# Reading a minibinder interface on a Vibrio OmpR/PhoB-type domain

A phenylalanine on a β-strand offers its ring to the binder, flanked by proline-bearing loops and a few basic side chains. This site belongs to our target, an OmpR/PhoB-type domain-containing protein from Vibrio.

Target sequence: MNNEIYLGDLTLDTETRNITNKQGNKIHLRPHLFAVLCLLLENPGQPVPRKDIVSVCWDNQPMPTQALTNVVYYLRNVFIRLRVSNIKIVTIPRYGYTLFIIPNTDERDRLASEKHPKASTQQLSSAHSGE

Starting minibinder, 70 residues: QLDITITEFLKAMQLYMREIGRSLNSEEGLKAAIAFSSIVKERTNNPEVREVADILIDYFSKDLEAIRNQ

Backbone model:
Amino acid sequence: MNNEIYLGDLTLDTETRNITNKQGNKIHLRPHLFAVLCLLLENPGQPVPRKDIVSVCWDNQPMPTQALTNVVYYLRNVFIRLRVSNIKIVTIPRYGYTLFIIPNTDERDRLASEKHPKASTQQLSSAHSGE
Amino acid sequence: QLDITITEFLKAMQLYMREIGRSLNSEEGLKAAIAFSSIVKERTNNPEVREVADILIDYFSKDLEAIRNQ
């Protein structure tokens, strides 16, 4: 069962909404934190308009004005606490947010060899392709 | 002379940093990100792209100073 998303040093467990670093430090993400992170991770570098994040992650339900801003603040602190050096969420004023993720050269090579190639890729792709 | 959208700029930044393989938490990676953003700022005809390039330069410059002060 491929319930995991690999992002350099991070592993996201989609069933438990836990994010874990290479050292085994684990942080549980509340539903909106997890949903926003996953949405931004679908297309790194792609800016996501604020309205699209709300539509997907809050189902267009009424939300506090600062809710998305607070979610992004907490996600940034999660990366700091997990000592993630290659992920950054950037605020695009009056538009939304974008996520950059850049694996280190050594980590990229190591992770590519340690991955469960077909299963992990298919699981990530099956969120797209649904097969 | 550079006719790109905000989305094209940000996706290009992601691809560039991935190709050079540098961490955004390293001095070299931050300098590369700043240089890329500065080139786009200088060459773009789109004031919205210029604004975003300034934002990225500011973001990465603050991170660079934080690393140098550690």

All structures and binding outcomes here are computational estimates, and none has been measured.

The phenylalanine is target F100, and the binder approaches it with helices 1 and 3. Each trial mutates the baseline, meaning the best design so far. Mutations are always in the binder, and target residues are labelled as such.

## Helix 1 and the loop that follows

Trial 1 is L10I. This helix 1 leucine rests against target P47, I92, T98 and F100. In the variant, the predicted bond with the target is weaker than in the baseline. Isoleucine keeps only F100 of those partners and adds target G45, while binder Q14 loses its packing against target P44 and G45. Equal hydrophobicity apparently does not guarantee an equal fit.

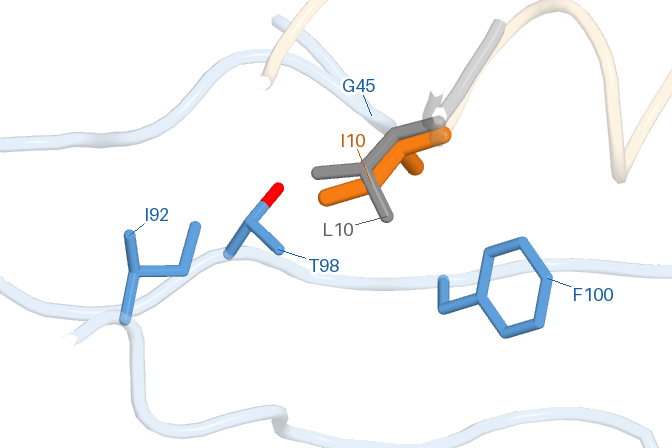
L10I, with the old side chain in gray, the new one in orange, and target G45, I92, T98 and F100 in blue. The close-ups each come from a single predicted structure, whose polar contacts are dashed; the text counts only contacts that most of the models share.

Trial 2, S23D, changes a loop serine that grazes target N86 and N104. The model suggests that affinity stays about where it was. Aspartate only brushes target S85, so its charge seems to find no partner. The baseline keeps serine.

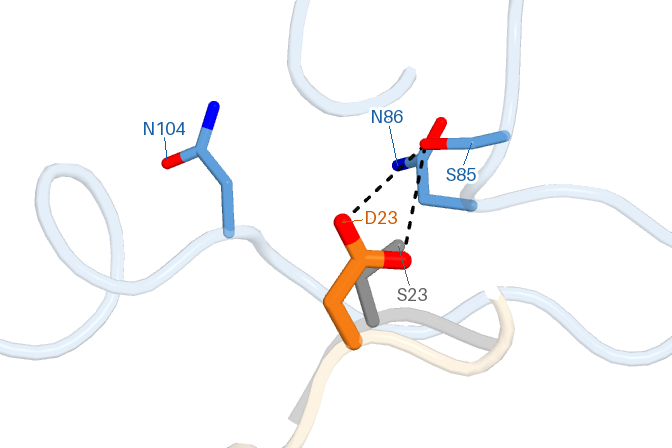
S23D beside target S85, N86 and N104.

## Helix 3 over the strands

Trial 3, L56Y, replaces a helix 3 leucine lying on target V90 and F100. Predicted engagement of the target wanes sharply. The variant cannot be placed reliably, so we can only infer that a large ring with a hydroxyl suits this nonpolar patch poorly.

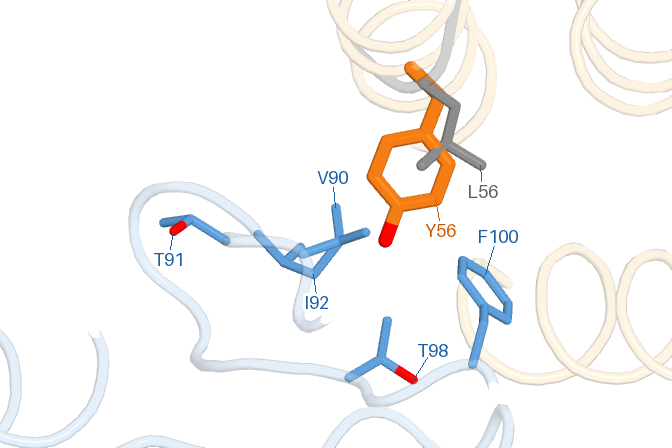
L56Y laid onto the earlier pose, near target V90, I92 and F100.

Trial 4, R22Q+L56Q, changes the same leucine along with a loop arginine that skims target I102. Computed binding is severely impaired, again with no trustworthy arrangement of the complex. Burying an amide against nonpolar groups may be costly, although the two mutations are not separated.

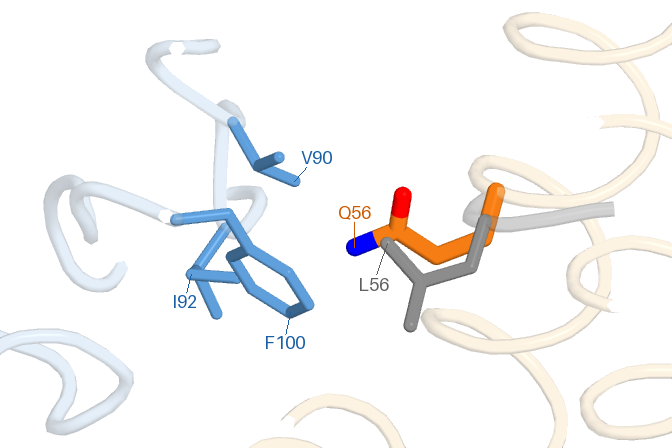
L56Q with target V90, I92 and F100.

## The rim of the interface

Trial 5 is M17V+G21T. M17, in helix 1, leans on target I102, and the loop residue G21 lightly touches target P103, N104, T105 and R108. The modelled association is weaker than the baseline's. Valine still reaches target I102 and threonine meets target P103, but the binder shifts and its L24 leaves I102. Either a shorter side chain or the loss of glycine's flexibility could be responsible.

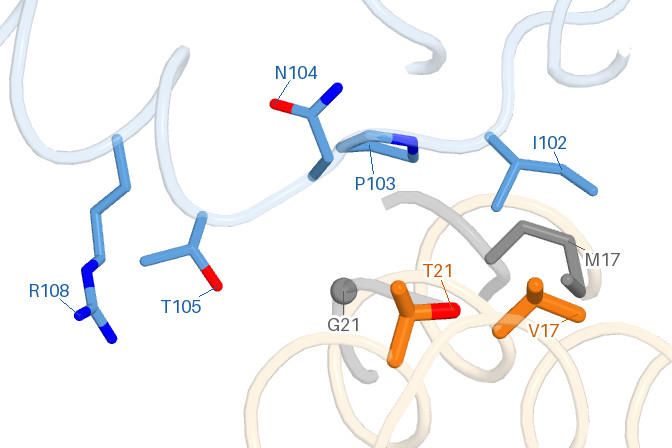
M17V+G21T near target I102, P103, N104, T105 and R108.

Trial 6, K11L+Y59Q, alters a helix 1 lysine lying against target Q46 and a helix 3 tyrosine lying against target V90. The model puts affinity far lower than before. Leucine hardly reaches target P44, glutamine has no lasting partner, and binder T7 and L10 lose target P47 and I92, respectively. The disturbance appears to spread along helix 1, despite some new packing there.

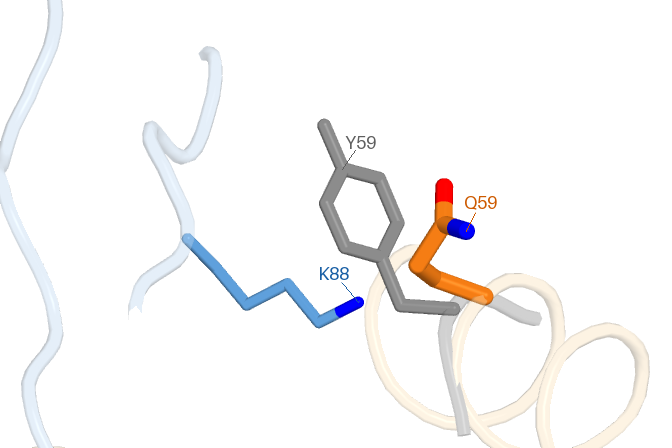
Y59Q with target K88, the old binder laid onto the new pose.

Trial 7 is N25D+I55V. The loop residue N25 grazes target S85, and I55 in helix 3 sits on target P93. Predicted engagement persists essentially unchanged. Aspartate hydrogen-bonds to target S85 and valine retains target P93, while binder K11 loses target Q46. Gains and losses may cancel, and the starting design remains the baseline.

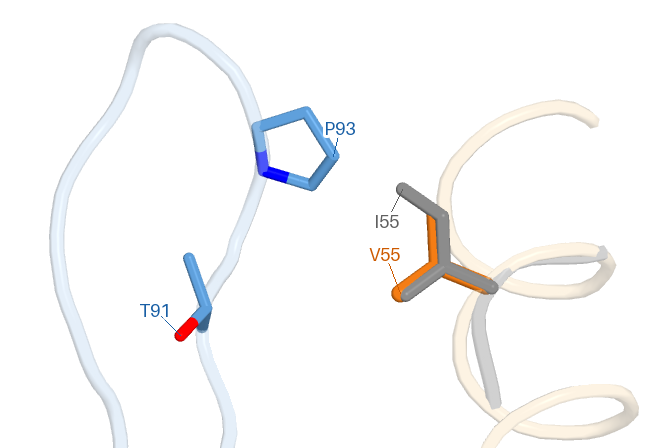
I55V beside target T91 and P93.

## Helix 1 and the target backbone

Trial 8 is K11N+Q14F. K11 contacts target Q46, while Q14 nestles against target P44, G45 and F100 and hydrogen-bonds to the backbone of target I101. Binding is predicted to be greatly impaired, and no dependable pose emerges. A phenylalanine side chain cannot supply that hydrogen bond, which is a plausible cause, though K11N may contribute.

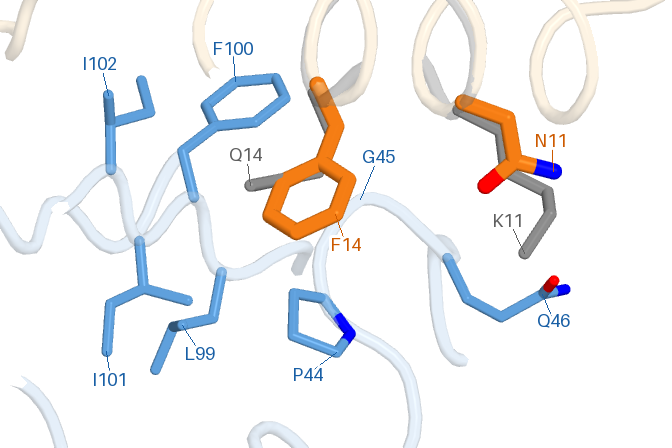
K11N+Q14F laid onto the earlier pose, near target P44, G45, Q46, F100 and I101.

Trial 9, Q14H, changes that glutamine alone. The predicted bond with the target is far stronger than in the baseline. Histidine keeps the same packing partners and hydrogen-bonds to the backbones of both target P44 and I101. Binder R18 also gains a hydrogen bond to the I101 backbone and packs against target I102 and P103, although binder L10, M17 and L24 give up some packing. The rigid imidazole, whose nitrogens can donate and accept hydrogen bonds, probably suits the gap between these stretches of backbone. Q14H enters the baseline.

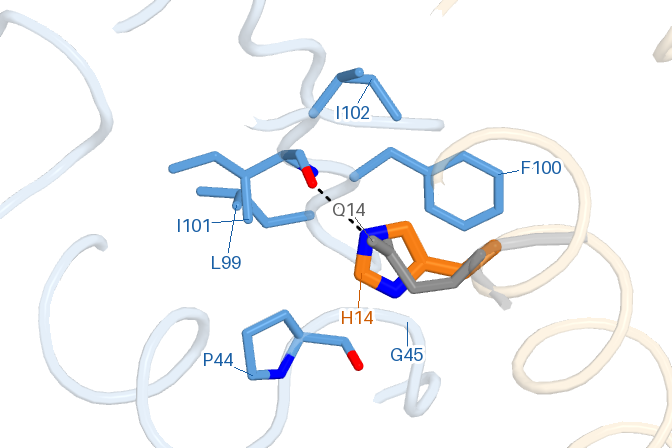
Q14H among target P44, G45, F100 and I101.

## The loop and the flanks of the helices

Trial 10 is L24V+Y59L. In this baseline, loop residue L24 rests on target K88 and F100, and Y59 just brushes target T91. The model suggests lower affinity than before. The binder moves: the V24 backbone hydrogen-bonds to target T105, L59 meets target K88, and H14 and R18 lose their hydrogen bonds to the target backbone. Those losses likely outweigh the new contacts.

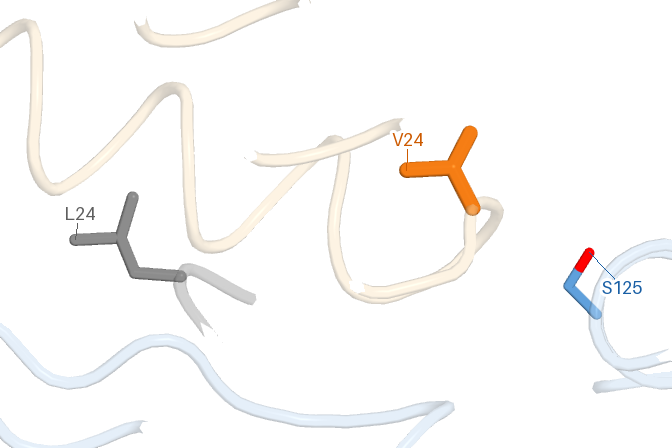
L24V with target S125, the old binder laid onto the new pose.

Trial 11 is T7H+L56H. T7, early in helix 1, sits on target P47, while L56 now only skims target V90, T91 and P93. Computed engagement falls steeply, leaving no reliable structure to inspect. Every polar replacement of L56 has accompanied a large loss, perhaps because leucine also supports the binder's own fold, but T7H could share the blame.

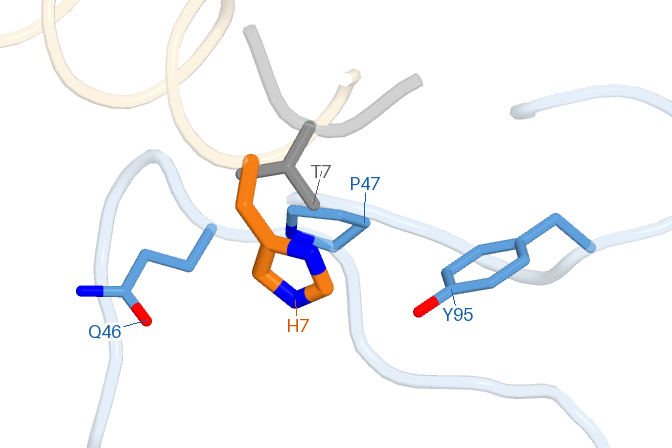
T7H near target Q46, P47 and Y95.

Trial 12 is R18V+I55E. R18, in helix 1, bonds to the backbone of target I101 and lies along target I102 and P103, while I55 covers target P93. Predicted binding is improved. Valine keeps only the P103 contact, whereas glutamate stays on P93 and adds a salt bridge to target R94. Its methylene groups and carboxylate seem well matched to a proline next to an arginine, though neither mutation is tested alone. Both are carried forward.

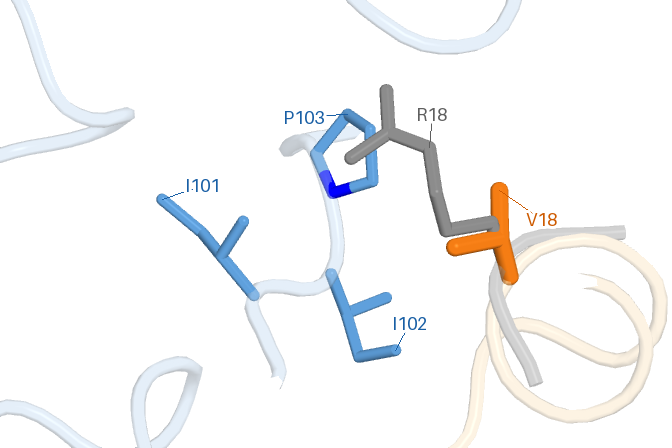
R18V beside target I101, I102 and P103.

Trial 13, I6Y+T7I, changes helix 1 residues that touch target Y95 and P47, respectively. The variant's modelled hold on the target is weaker than the baseline's. Both contacts survive, tyrosine also reaches target P47, and new hydrogen bonds appear elsewhere. The contacts do not explain this result.

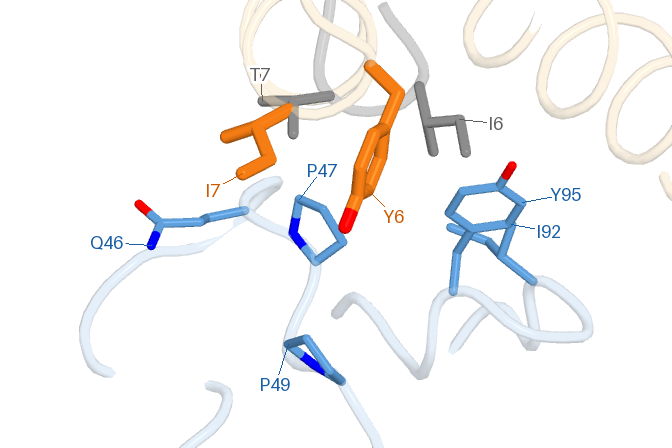
I6Y+T7I with target P47, I92 and Y95.

## Where the loop meets the strands

Trial 14 is S23G. In the present baseline, the serine hydrogen-bonds to the backbone of target S85 and rests against target N86. The model leaves affinity much lower than before. Glycine makes neither contact and merely grazes target I102. Since aspartate was tolerated in the starting design, either the serine's hydrogen bond matters in this newer setting or glycine makes the loop too flexible.

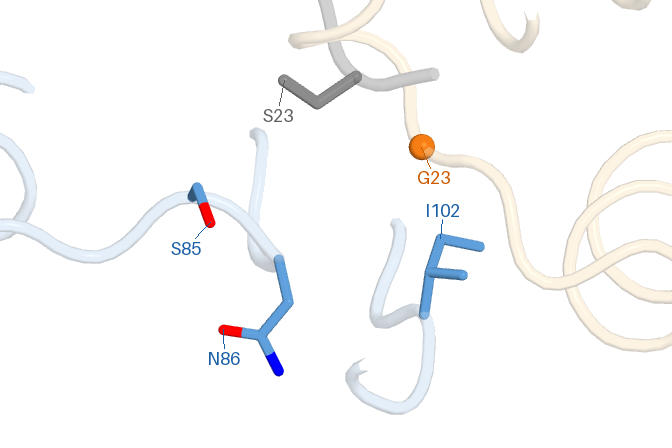
S23G near target S85, N86 and I102.

Trial 15 is M13I+L24I. Both M13, in helix 1, and L24 press on target F100, and L24 also meets target K88. Predicted engagement drops sharply. The isoleucines retain those partners and I24 adds target I102, but binder I6, L10 and K11 lose target Y95, F100 and Q46, respectively. Branching close to the backbone at these positions may unseat helix 1.

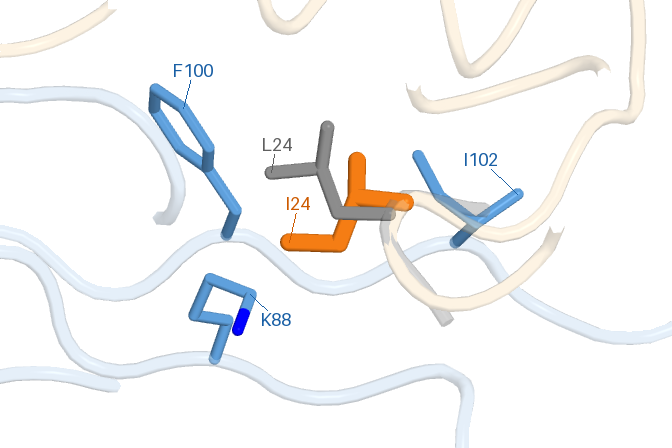
L24I with target K88, F100 and I102, the old binder laid onto the new pose.

## The outer ends of the helical face

Trial 16 is R22Y+Y59E. R22 has only a glancing contact with target I102, and Y59 now hydrogen-bonds to target R76. Computed binding is roughly preserved. Y22 remains just as peripheral, and E59 finds no stable partner. The bond to R76 therefore looks dispensable, and the baseline is unchanged.

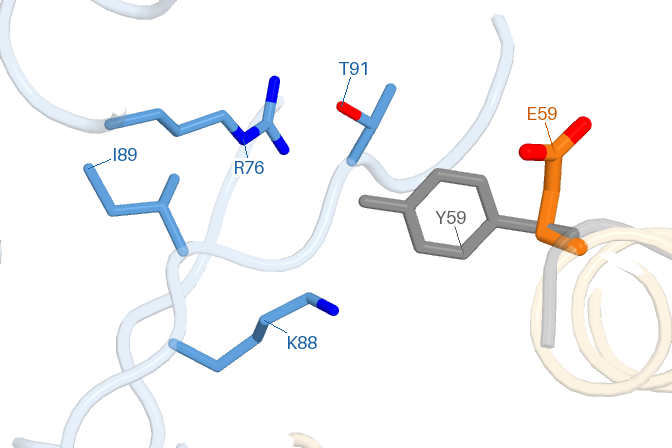
Y59E near target R76, K88, I89 and T91.

Trial 17 is T7P+L10T. T7 lies on target P47, and L10 on target P47, I92 and F100. The predicted bond with the target is stronger than in the baseline. Proline fits against target P47 and Y95, threonine keeps target I92 and hydrogen-bonds to the backbone of target G45, and binder L56 settles onto target P93. Proline is often tolerated near the start of a helix, and threonine offers a hydroxyl that the isoleucine of trial 1 lacks. Either feature may help, and the pair is kept.

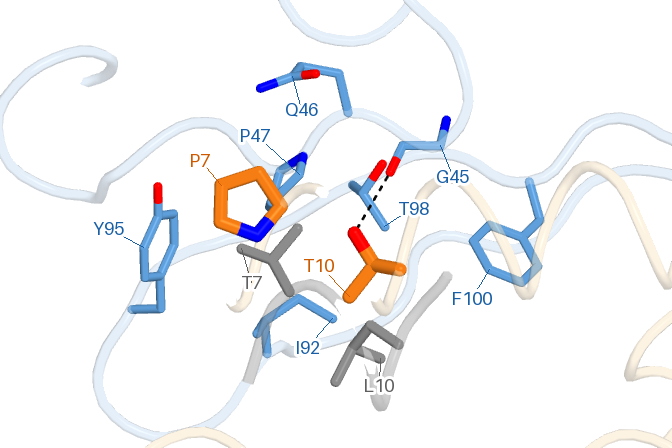
T7P+L10T among target G45, P47, I92, Y95 and F100.

## The interface as a whole

The best design carries T7P+L10T+Q14H+R18V+I55E. Its interface is modelled with confidence, and it is predicted to bind far better than the starting design.

Final sequence: QLDITIPEFTKAMHLYMVEIGRSLNSEEGLKAAIAFSSIVKERTNNPEVREVADELIDYFSKDLEAIRNQ

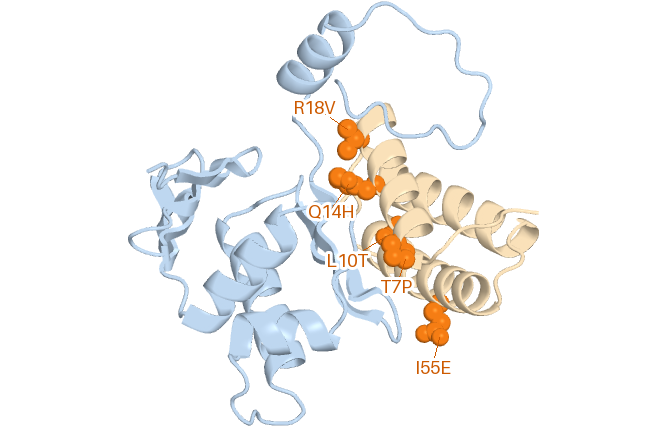
The final complex, with the target in pale blue, the binder in pale orange and the side chains that differ from the start as orange spheres.

The predictions favor a binder that covers target F100 with nonpolar side chains and hydrogen-bonds to the surrounding backbone. Binder M13, M17 and L24 provide the cover. Histidine at position 14, the only gain traced to a single mutation, links target P44 and I101, while binder T10 and S23 reach the backbone at target G45 and S85.

At the edges, the favored design sets compact P7 and V18 against target prolines. Acidic side chains face the basic ones, with binder E51 and E55 at target R94 and binder D63 at target K88. The gains at positions 7, 10, 18 and 55 come only from paired mutations, and E51 and D63 are never varied.

The predictions disfavor isoleucine at binder position 10, glycine at 23 and tyrosine at 56, where leucine is the safest choice. Paired trials also caution against other polar residues at 56, phenylalanine at 14, replacing K11, and β-branched residues at 13, 17 and 24.